# Designing a minibinder for a polymer-forming cytoskeletal protein from Clostridia

Target sequence: MEEPVQEEEDMFEHTQTEQMSEETAIITKSMVIKGDLNTEGSAEIIGTVEGNLDVKGKLVVTGIIKGNSKAEEIFADGAQIEGEVTSNGAVKVGKDTVIKGNVTASSAVLAGAVKGDIDVNGPVVVDSSAIIMGNIKSKFLQINNGAVIEGMCSQCYADVKPIDFFGEEKTASKSKK

Starting binder: QNQSQRRKYLRLMIRTIEEFLEFLEERQKRHQGSQHSEDSPDRERHIASLREILEQLKRELSQ

The predicted pose of the binder on its target:
Amino acid sequence: MEEPVQEEEDMFEHTQTEQMSEETAIITKSMVIKGDLNTEGSAEIIGTVEGNLDVKGKLVVTGIIKGNSKAEEIFADGAQIEGEVTSNGAVKVGKDTVIKGNVTASSAVLAGAVKGDIDVNGPVVVDSSAIIMGNIKSKFLQINNGAVIEGMCSQCYADVKPIDFFGEEKTASKSKK
Amino acid sequence: QNQSQRRKYLRLMIRTIEEFLEFLEERQKRHQGSQHSEDSPDRERHIASLREILEQLKRELSQ
């Protein structure tokens, strides 16, 4: 007796599946959104969003965001983003992109400007055109010739434990003067 | 054995750069009919730089 099919699923099936698989929200160049954007799909921001973005799929930014952004993947090229940028996967920051805020990801390729801390639990490449003002934390870091970094770089998520070579000797011998 | 962890990160970065290149190249194709400064040599250099990094990483992974 196949009971589960007939009662509720008939009302489900004609409302959902096809829209979500191809859904990409597009904020066109002349649009200005004041408020949050939440989608189960992907989004492309060409215009301006003043609010937070929660995108379950891919977020492409070529316009302006003032607020926090969260997605599964983030591509930014020629964009201006002011706020926190969080990806469950990769963050790819192209040339001419400016981010003022912290970046969190599982991998990153940075060729634009970032003022804030970069916290990546995985590999980071800082390409030759990048300008980073802040700290970079990662598991693996490659910095290409020409990149500008003003801050600290730490592979603190690597499987290398801190080595106490510098010791706490400061006070015992010197402070007795 | 820590080479196996390094190879894991090489593969992830290669995939990350490949996806980024596809994105950038698609954008470049859409602007290819324009003969203004939008065909900026800077964009071409950026794509070339990423291709060079990608090729380097692929060589390291296969060795």
């Amino acid at each position: 007796m196949e009971e589960p099919v007939q009662e509720e699923e008939d009302m489900f099936e004609h409302t959902q599946t096809e829209q979500m698989s191809e859904e990409t929200a597009i904020i066109t160049k002349s649009m200005v959104i004041k408020g949050d954007l939440n989608t189960e799909g992907s989004a492309e921001i060409i215009g301006t969003v003043e609010g937070n973005l929660d995108v379950k799929g891919k977020l492409v930014v070529t316009g302006i965001i003032k607020g926090n952004s969260k997605a599964e993947e983030i591509f930014a090229d020629g964009a201006q983003i002011e706020g926190e940028v969080t990806s469950n996967g990769a963050v790819k920051v192209g040339k001419d992109t400016v981010i003022k805020g912290n970046v969190t990801a599982s991998s990153a390729v940075l060729a634009g400007a970032v003022k804030g801390d970069i916290d990546v639990n995985g590999p980071v490449v800082v390409d030759s055109s990048a300008i980073i003002m802040g700290n970079i934390k990662s598991k693996f870091l490659q910095i290409n010739n020409g990149a500008v970094i003003e801050g600290m770089c730490s592979q603190c998520y690597a499987d290398v434990k801190p080595i106490d070579f510098f010791g706490e000797e400061k006070t015992a011998s010197k402070s007795k003067k | 054995q820590n080479q196996s962890q390094r190879r894991k990160y090489l593969r992830l970065m290669i995939r990350t750069i490949e996806e980024f290149l596809e994105f950038l190249e698609e954008r470049q194709k859409r602007h290819q009919g324009s003969q203004h400064s939008e065909d900026s040599p800077d964009r071409e250099r950026h794509i070339a730089s990423l291709r060079e990094i990608l090729e380097q990483l692929k060589r390291e992974l296969s060795q």

All structures and effects described here are model predictions, untested by experiment.

## Facing the target's strands and loops

Would E19R with F20H be a step backward for this binder?

Prediction: Yes, binding worsens. In the reference, the best design so far, Glu19 of helix 1 forms a salt bridge with target Lys92, and Phe20 lies against target Lys92, Val93, Gly94 and Val109. The variant has no reliable bound structure. Reversed charge and lost hydrophobic packing are both plausible causes.

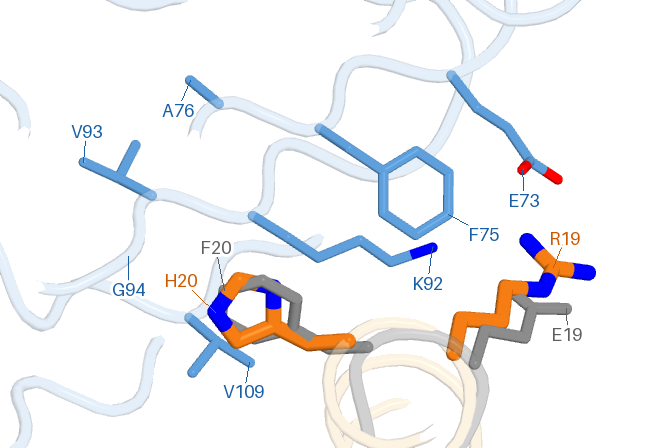
E19R and F20H overlaid on the reference pose near target Glu73, Lys92 and Val109, with old side chains gray, new ones orange and target residues blue. These views use one predicted model apiece and draw its polar contacts as dashes; the text counts only contacts that most of the models share.

True or false: T16N would boost the binder's affinity for the target.

Prediction: True, affinity goes up. Like threonine, Asn16 in helix 1 rests on target Lys92 and hydrogen-bonds to Ser107. Its amide may suit this polar spot better, though the unchanged partners leave that uncertain. Binder Arg6 also gains contact with target Phe140. T16N joins the reference.

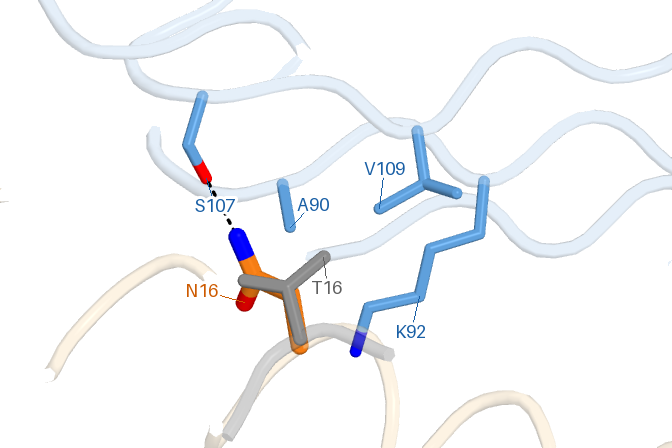
T16N beside target Lys92 and Ser107.

Were the binder to carry M13F, how would it fare against the reference?

Prediction: Likely far worse. Met13 in helix 1 fits against target Pro123, Val125 and Phe140. With phenylalanine, no convincing complex emerges. A rigid ring may not fit where flexible methionine does.

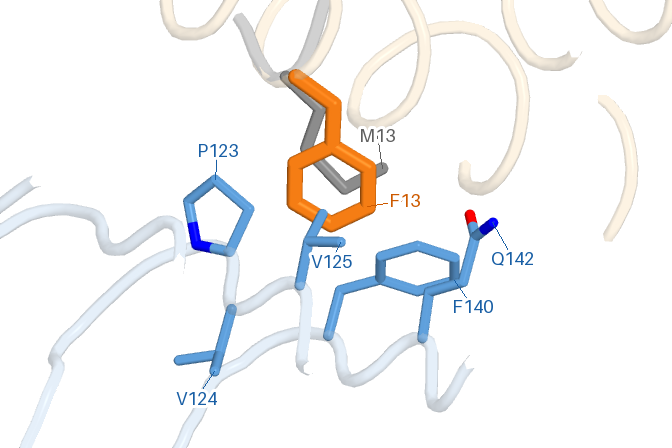
M13F near target Pro123, Val125 and Phe140.

Gain, loss or no change from Q5A with S49H?

Prediction: A large loss. Gln5 in helix 1 hydrogen-bonds to target Asp159, and Ser49 in helix 2 to target Asp127. Alanine cannot make the first bond, and histidine may crowd the second. The variant's placement is uncertain, and neither mutation can be singled out.

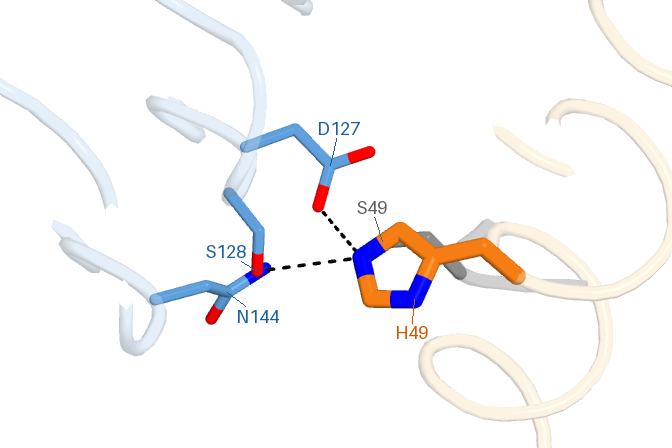
S49H near target Asp127, Ser128 and Asn144.

Should E19W be considered a gain-of-binding variant?

Prediction: No, it loses binding heavily. Binder Glu19 touches target Phe75 and pairs with Lys92, despite the nearby negative charge of Glu73. Tryptophan gives no dependable pose, possibly because it gives up that salt bridge.

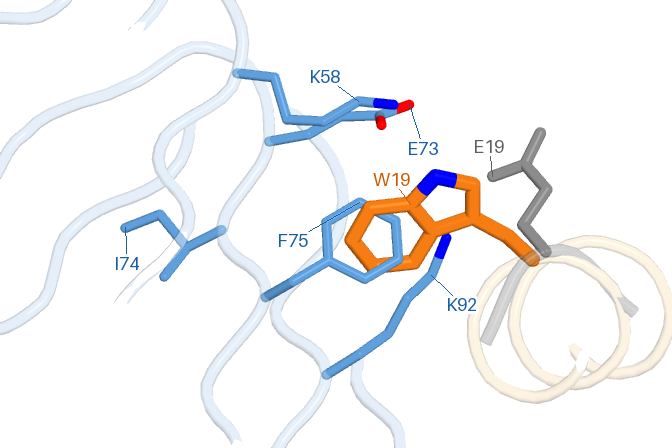
E19W overlaid on the reference pose near target Glu73, Phe75 and Lys92.

Would F20R set this binder back?

Prediction: Yes, binding worsens sharply. Binder Phe20 covers target Phe75, Lys92, Val93, Gly94 and Val109. Arginine would put a positive charge on this largely nonpolar patch beside a lysine, which may explain why no credible complex forms.

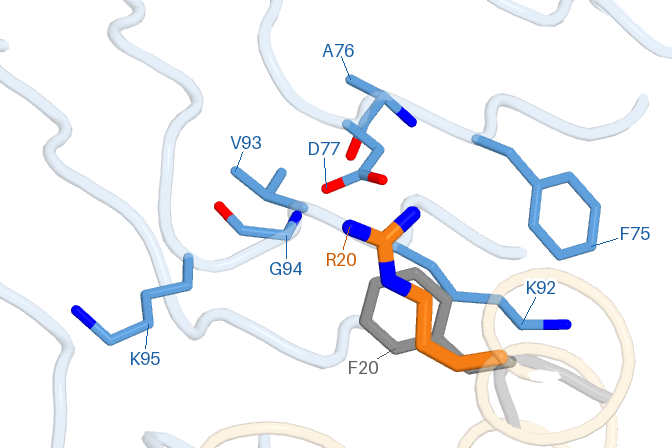
F20R overlaid on the reference pose near target Phe75, Lys92 and Val93.

True or false: L24K would raise affinity.

Prediction: False; affinity falls steeply. Leu24 in helix 1 leans on target Asp77. Lysine might seem a natural partner for that acid, yet the variant finds no reliable pose. Leucine's packing may matter more than an extra charge.

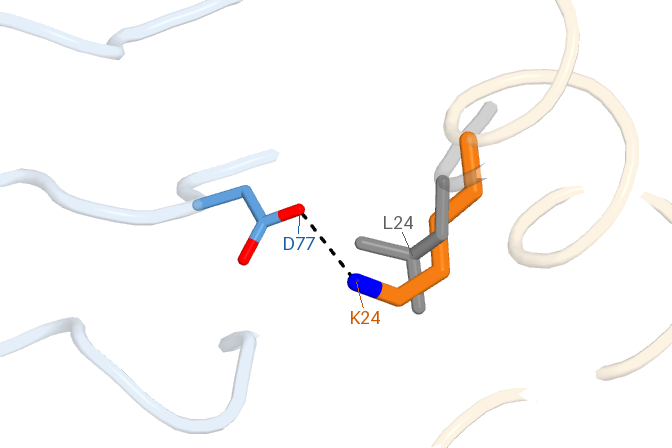
L24K beside target Asp77.

## Helix 2 and its neighbors

How would a binder carrying H46G and E60Q fare?

Prediction: Likely better than the reference. Binder His46 lay against target Gly94, Lys95 and Ala111, whereas Gly46 only grazes Lys95. Binder Glu60 had no consistent partner, and Gln60 brushes target Gln142. Binder Phe20 also loses contact with target Val109. Removing histidine may relieve crowding, but this pair cannot separate the two effects. Both mutations are carried forward.

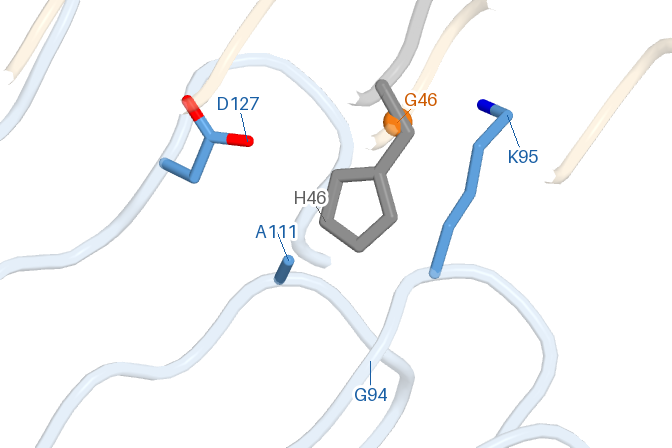
H46G near target Gly94, Lys95 and Ala111.

Gain, loss or no change from I53T?

Prediction: Gain. Binder Ile53 pressed against target Val125, Asp127 and Asn144. Threonine gives up the valine contact but hydrogen-bonds to the other two, so its hydroxyl probably suits these polar neighbors better. Binder Gln60 also gains a hydrogen bond to target Gln142. I53T enters the reference.

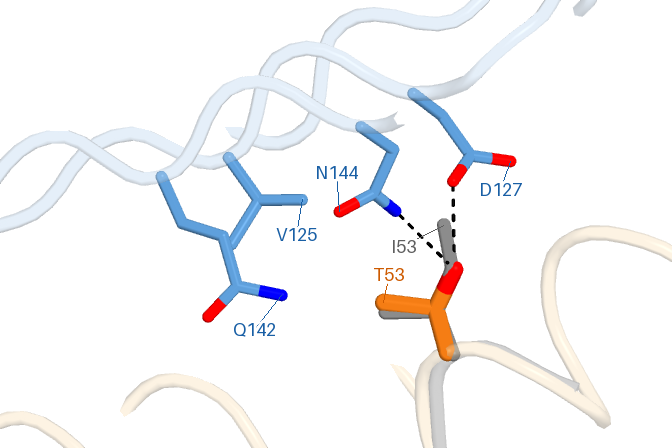
I53T among target Val125, Asp127 and Asn144.

## Along helix 1

Does R6I count as a gain-of-binding variant?

Prediction: No, binding is about neutral. Binder Arg6 only skims target Phe140, while isoleucine packs against it. Meanwhile, binder Asp42 loses contact with target Lys95. The added hydrophobic contact brings no clear net benefit, and Arg6 stays.

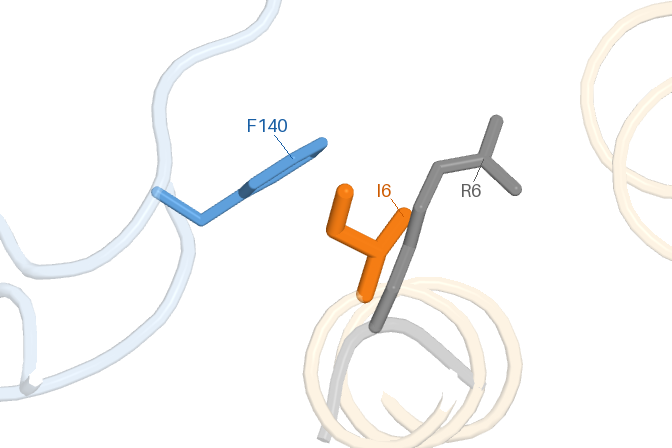
R6I beside target Phe140.

Would L24A be a step backward?

Prediction: Yes, binding worsens. Alanine scarcely reaches target Asp77, which leucine packed against. Binder Gln5, Glu19 and Phe20 pick up contacts, but binder Asn16 loses a backbone hydrogen bond with target Lys92. Together with L24K, this suggests position 24 needs nonpolar bulk.

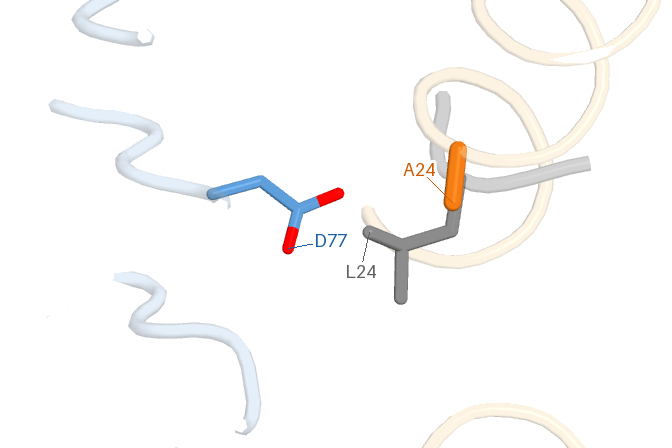
L24A beside target Asp77.

True or false: F20I would strengthen binding.

Prediction: False; affinity drops greatly. Isoleucine keeps target Phe75 and Lys92 and reaches Val109, but loses Val93 and Gly94. Binder Arg6 and Met13 gain contacts, while Asn16 loses its backbone hydrogen bond and Phe23 and Arg27 lose packing. Hydrophobicity alone seems insufficient, and phenylalanine's broad, flat ring may seat the helix.

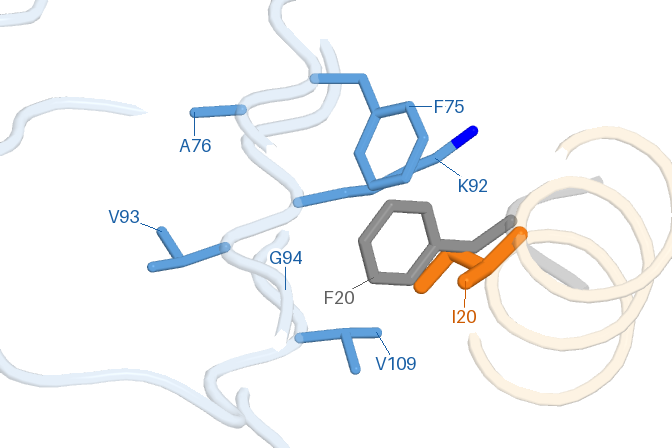
F20I near target Phe75, Lys92, Val93, Gly94 and Val109.

With R27F, how would the binder compare with the reference?

Prediction: Likely much worse. Binder Arg27 packs on target Thr62 and forms a salt bridge with Asp77. Phenylalanine keeps only the packing, and binder Leu12 loses contact with target Ser107. The missing charge pair is the likeliest cause.

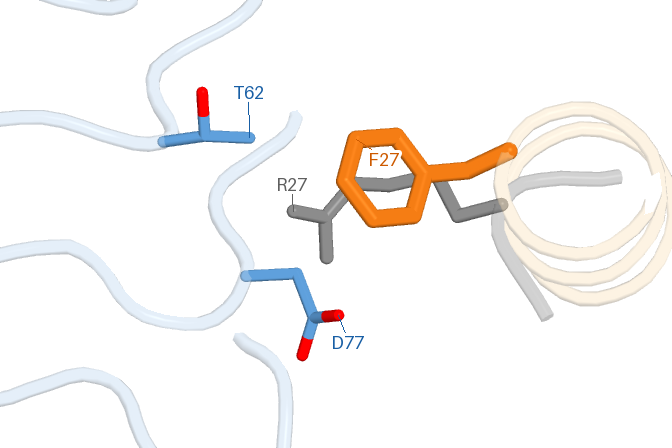
R27F near target Thr62 and Asp77.

## Around target Gln142 and Lys92

Gain, loss or no change from Q60E?

Prediction: Essentially no change. Restoring glutamate in helix 2 removes the hydrogen bond to target Gln142, while binder Arg6 settles against target Phe140. That bond appears dispensable, hinting that H46G drove the earlier paired gain. The reference keeps Gln60.

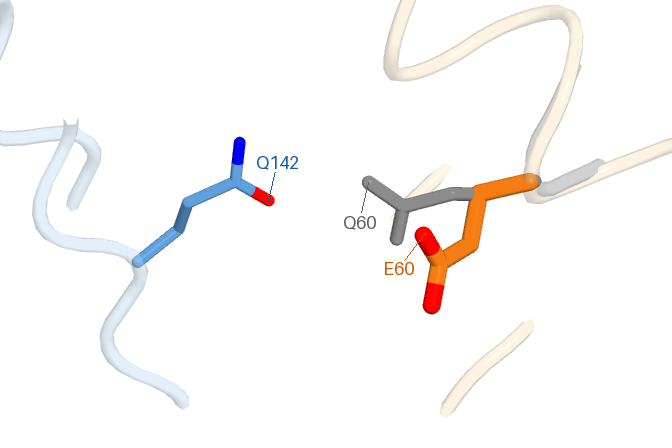
Q60E beside target Gln142.

Should L50M with L57Y be considered a gain-of-binding variant?

Prediction: No, it loses much of its binding. In helix 2, Met50 contacts target Val109, whereas leucine contacted Asp127. Tyr57 packs against and hydrogen-bonds to target Gln142, which leucine hardly reached. However, binder Gln60 loses its bond to Gln142, and binder Leu12 leaves target Ser107. These exchanges neither explain so large a loss nor identify the mutation responsible.

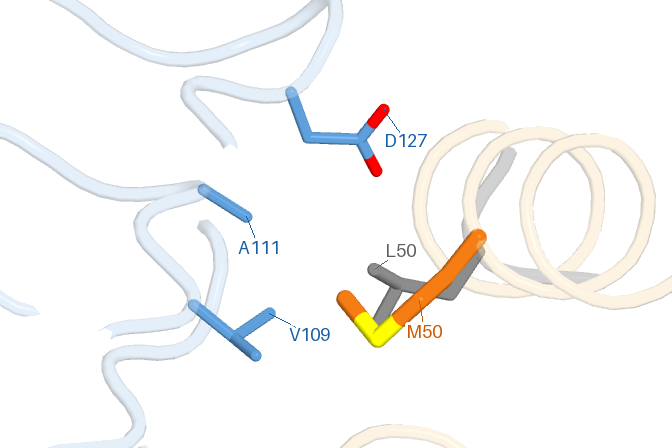
L50M near target Val109, Ala111 and Asp127.

Would E19W be a step backward in the current reference?

Prediction: Yes, binding worsens. This time tryptophan has a pose, lying on target Glu73 and Phe75, and binder Gln56 gains a hydrogen bond to target Gln142. But target Lys92 loses both its salt bridge and its backbone hydrogen bond with binder Asn16. Those interactions apparently outweigh the new packing.

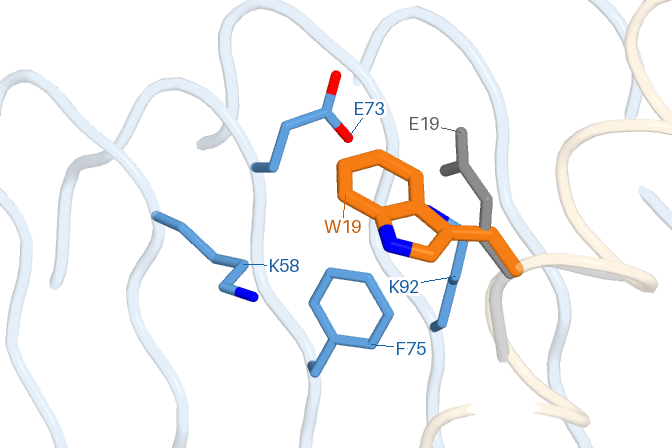
E19W near target Glu73, Phe75 and Lys92.

True or false: L57F would boost affinity.

Prediction: False; affinity stays about level. Binder Leu57 only brushes target Gln142, while phenylalanine packs against both Gln142 and Val125. The position seems to tolerate a ring without profiting from it, so Leu57 stays.

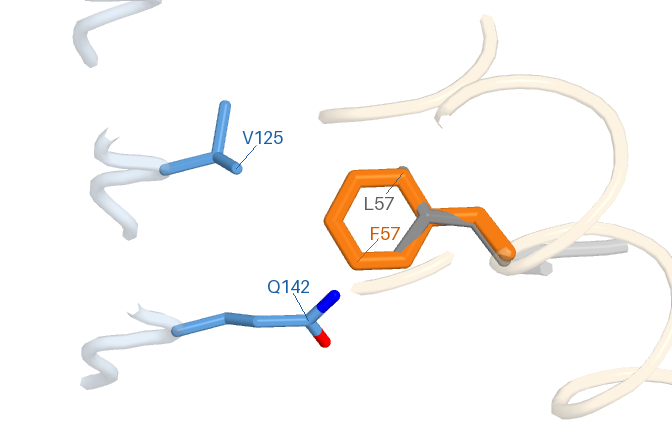
L57F near target Val125 and Gln142.

## The whole interface

The best design carries T16N, H46G, I53T and E60Q. It has a confidently modelled interface and is predicted to bind far better than the starting binder.

Final binder: QNQSQRRKYLRLMIRNIEEFLEFLEERQKRHQGSQHSEDSPDRERGIASLRETLEQLKRQLSQ

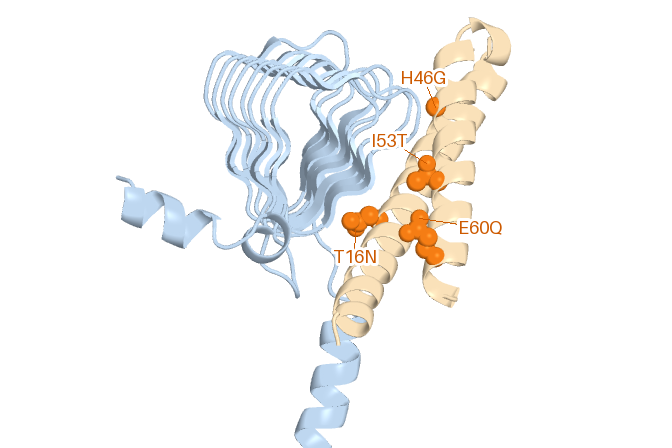
The final complex, with the target pale blue, the binder pale orange and side chains that differ from the start as orange spheres.

On helix 1, the predictions favor closely fitted hydrophobic side chains: flexible Met13 against target Pro123 and Val125, aromatic Phe20 across target Phe75 and Lys92 to Gly94, and Leu24 beside target Asp77. Binder Tyr9, Leu12, Ile17 and Phe23 extend this packing, though they were never varied. The favored polar partners are Asn16 for target Ser107 and Lys92, acidic Glu19 for Lys92, and basic Arg27 for Asp77.

On helix 2, they favor a small hydroxyl side chain at 53, which joins binder Ser49 in hydrogen-bonding to target Asp127 and also reaches Asn144. Minimal bulk at 46 is probably helpful. Binder positions 6, 57 and 60 show little preference among the single substitutions tried.

The predictions argue against trading either helix 1 salt bridge for an aromatic ring, placing a ring at 13, replacing Phe20, or making position 24 small or positively charged. Extra contacts alone do not reliably improve predicted binding.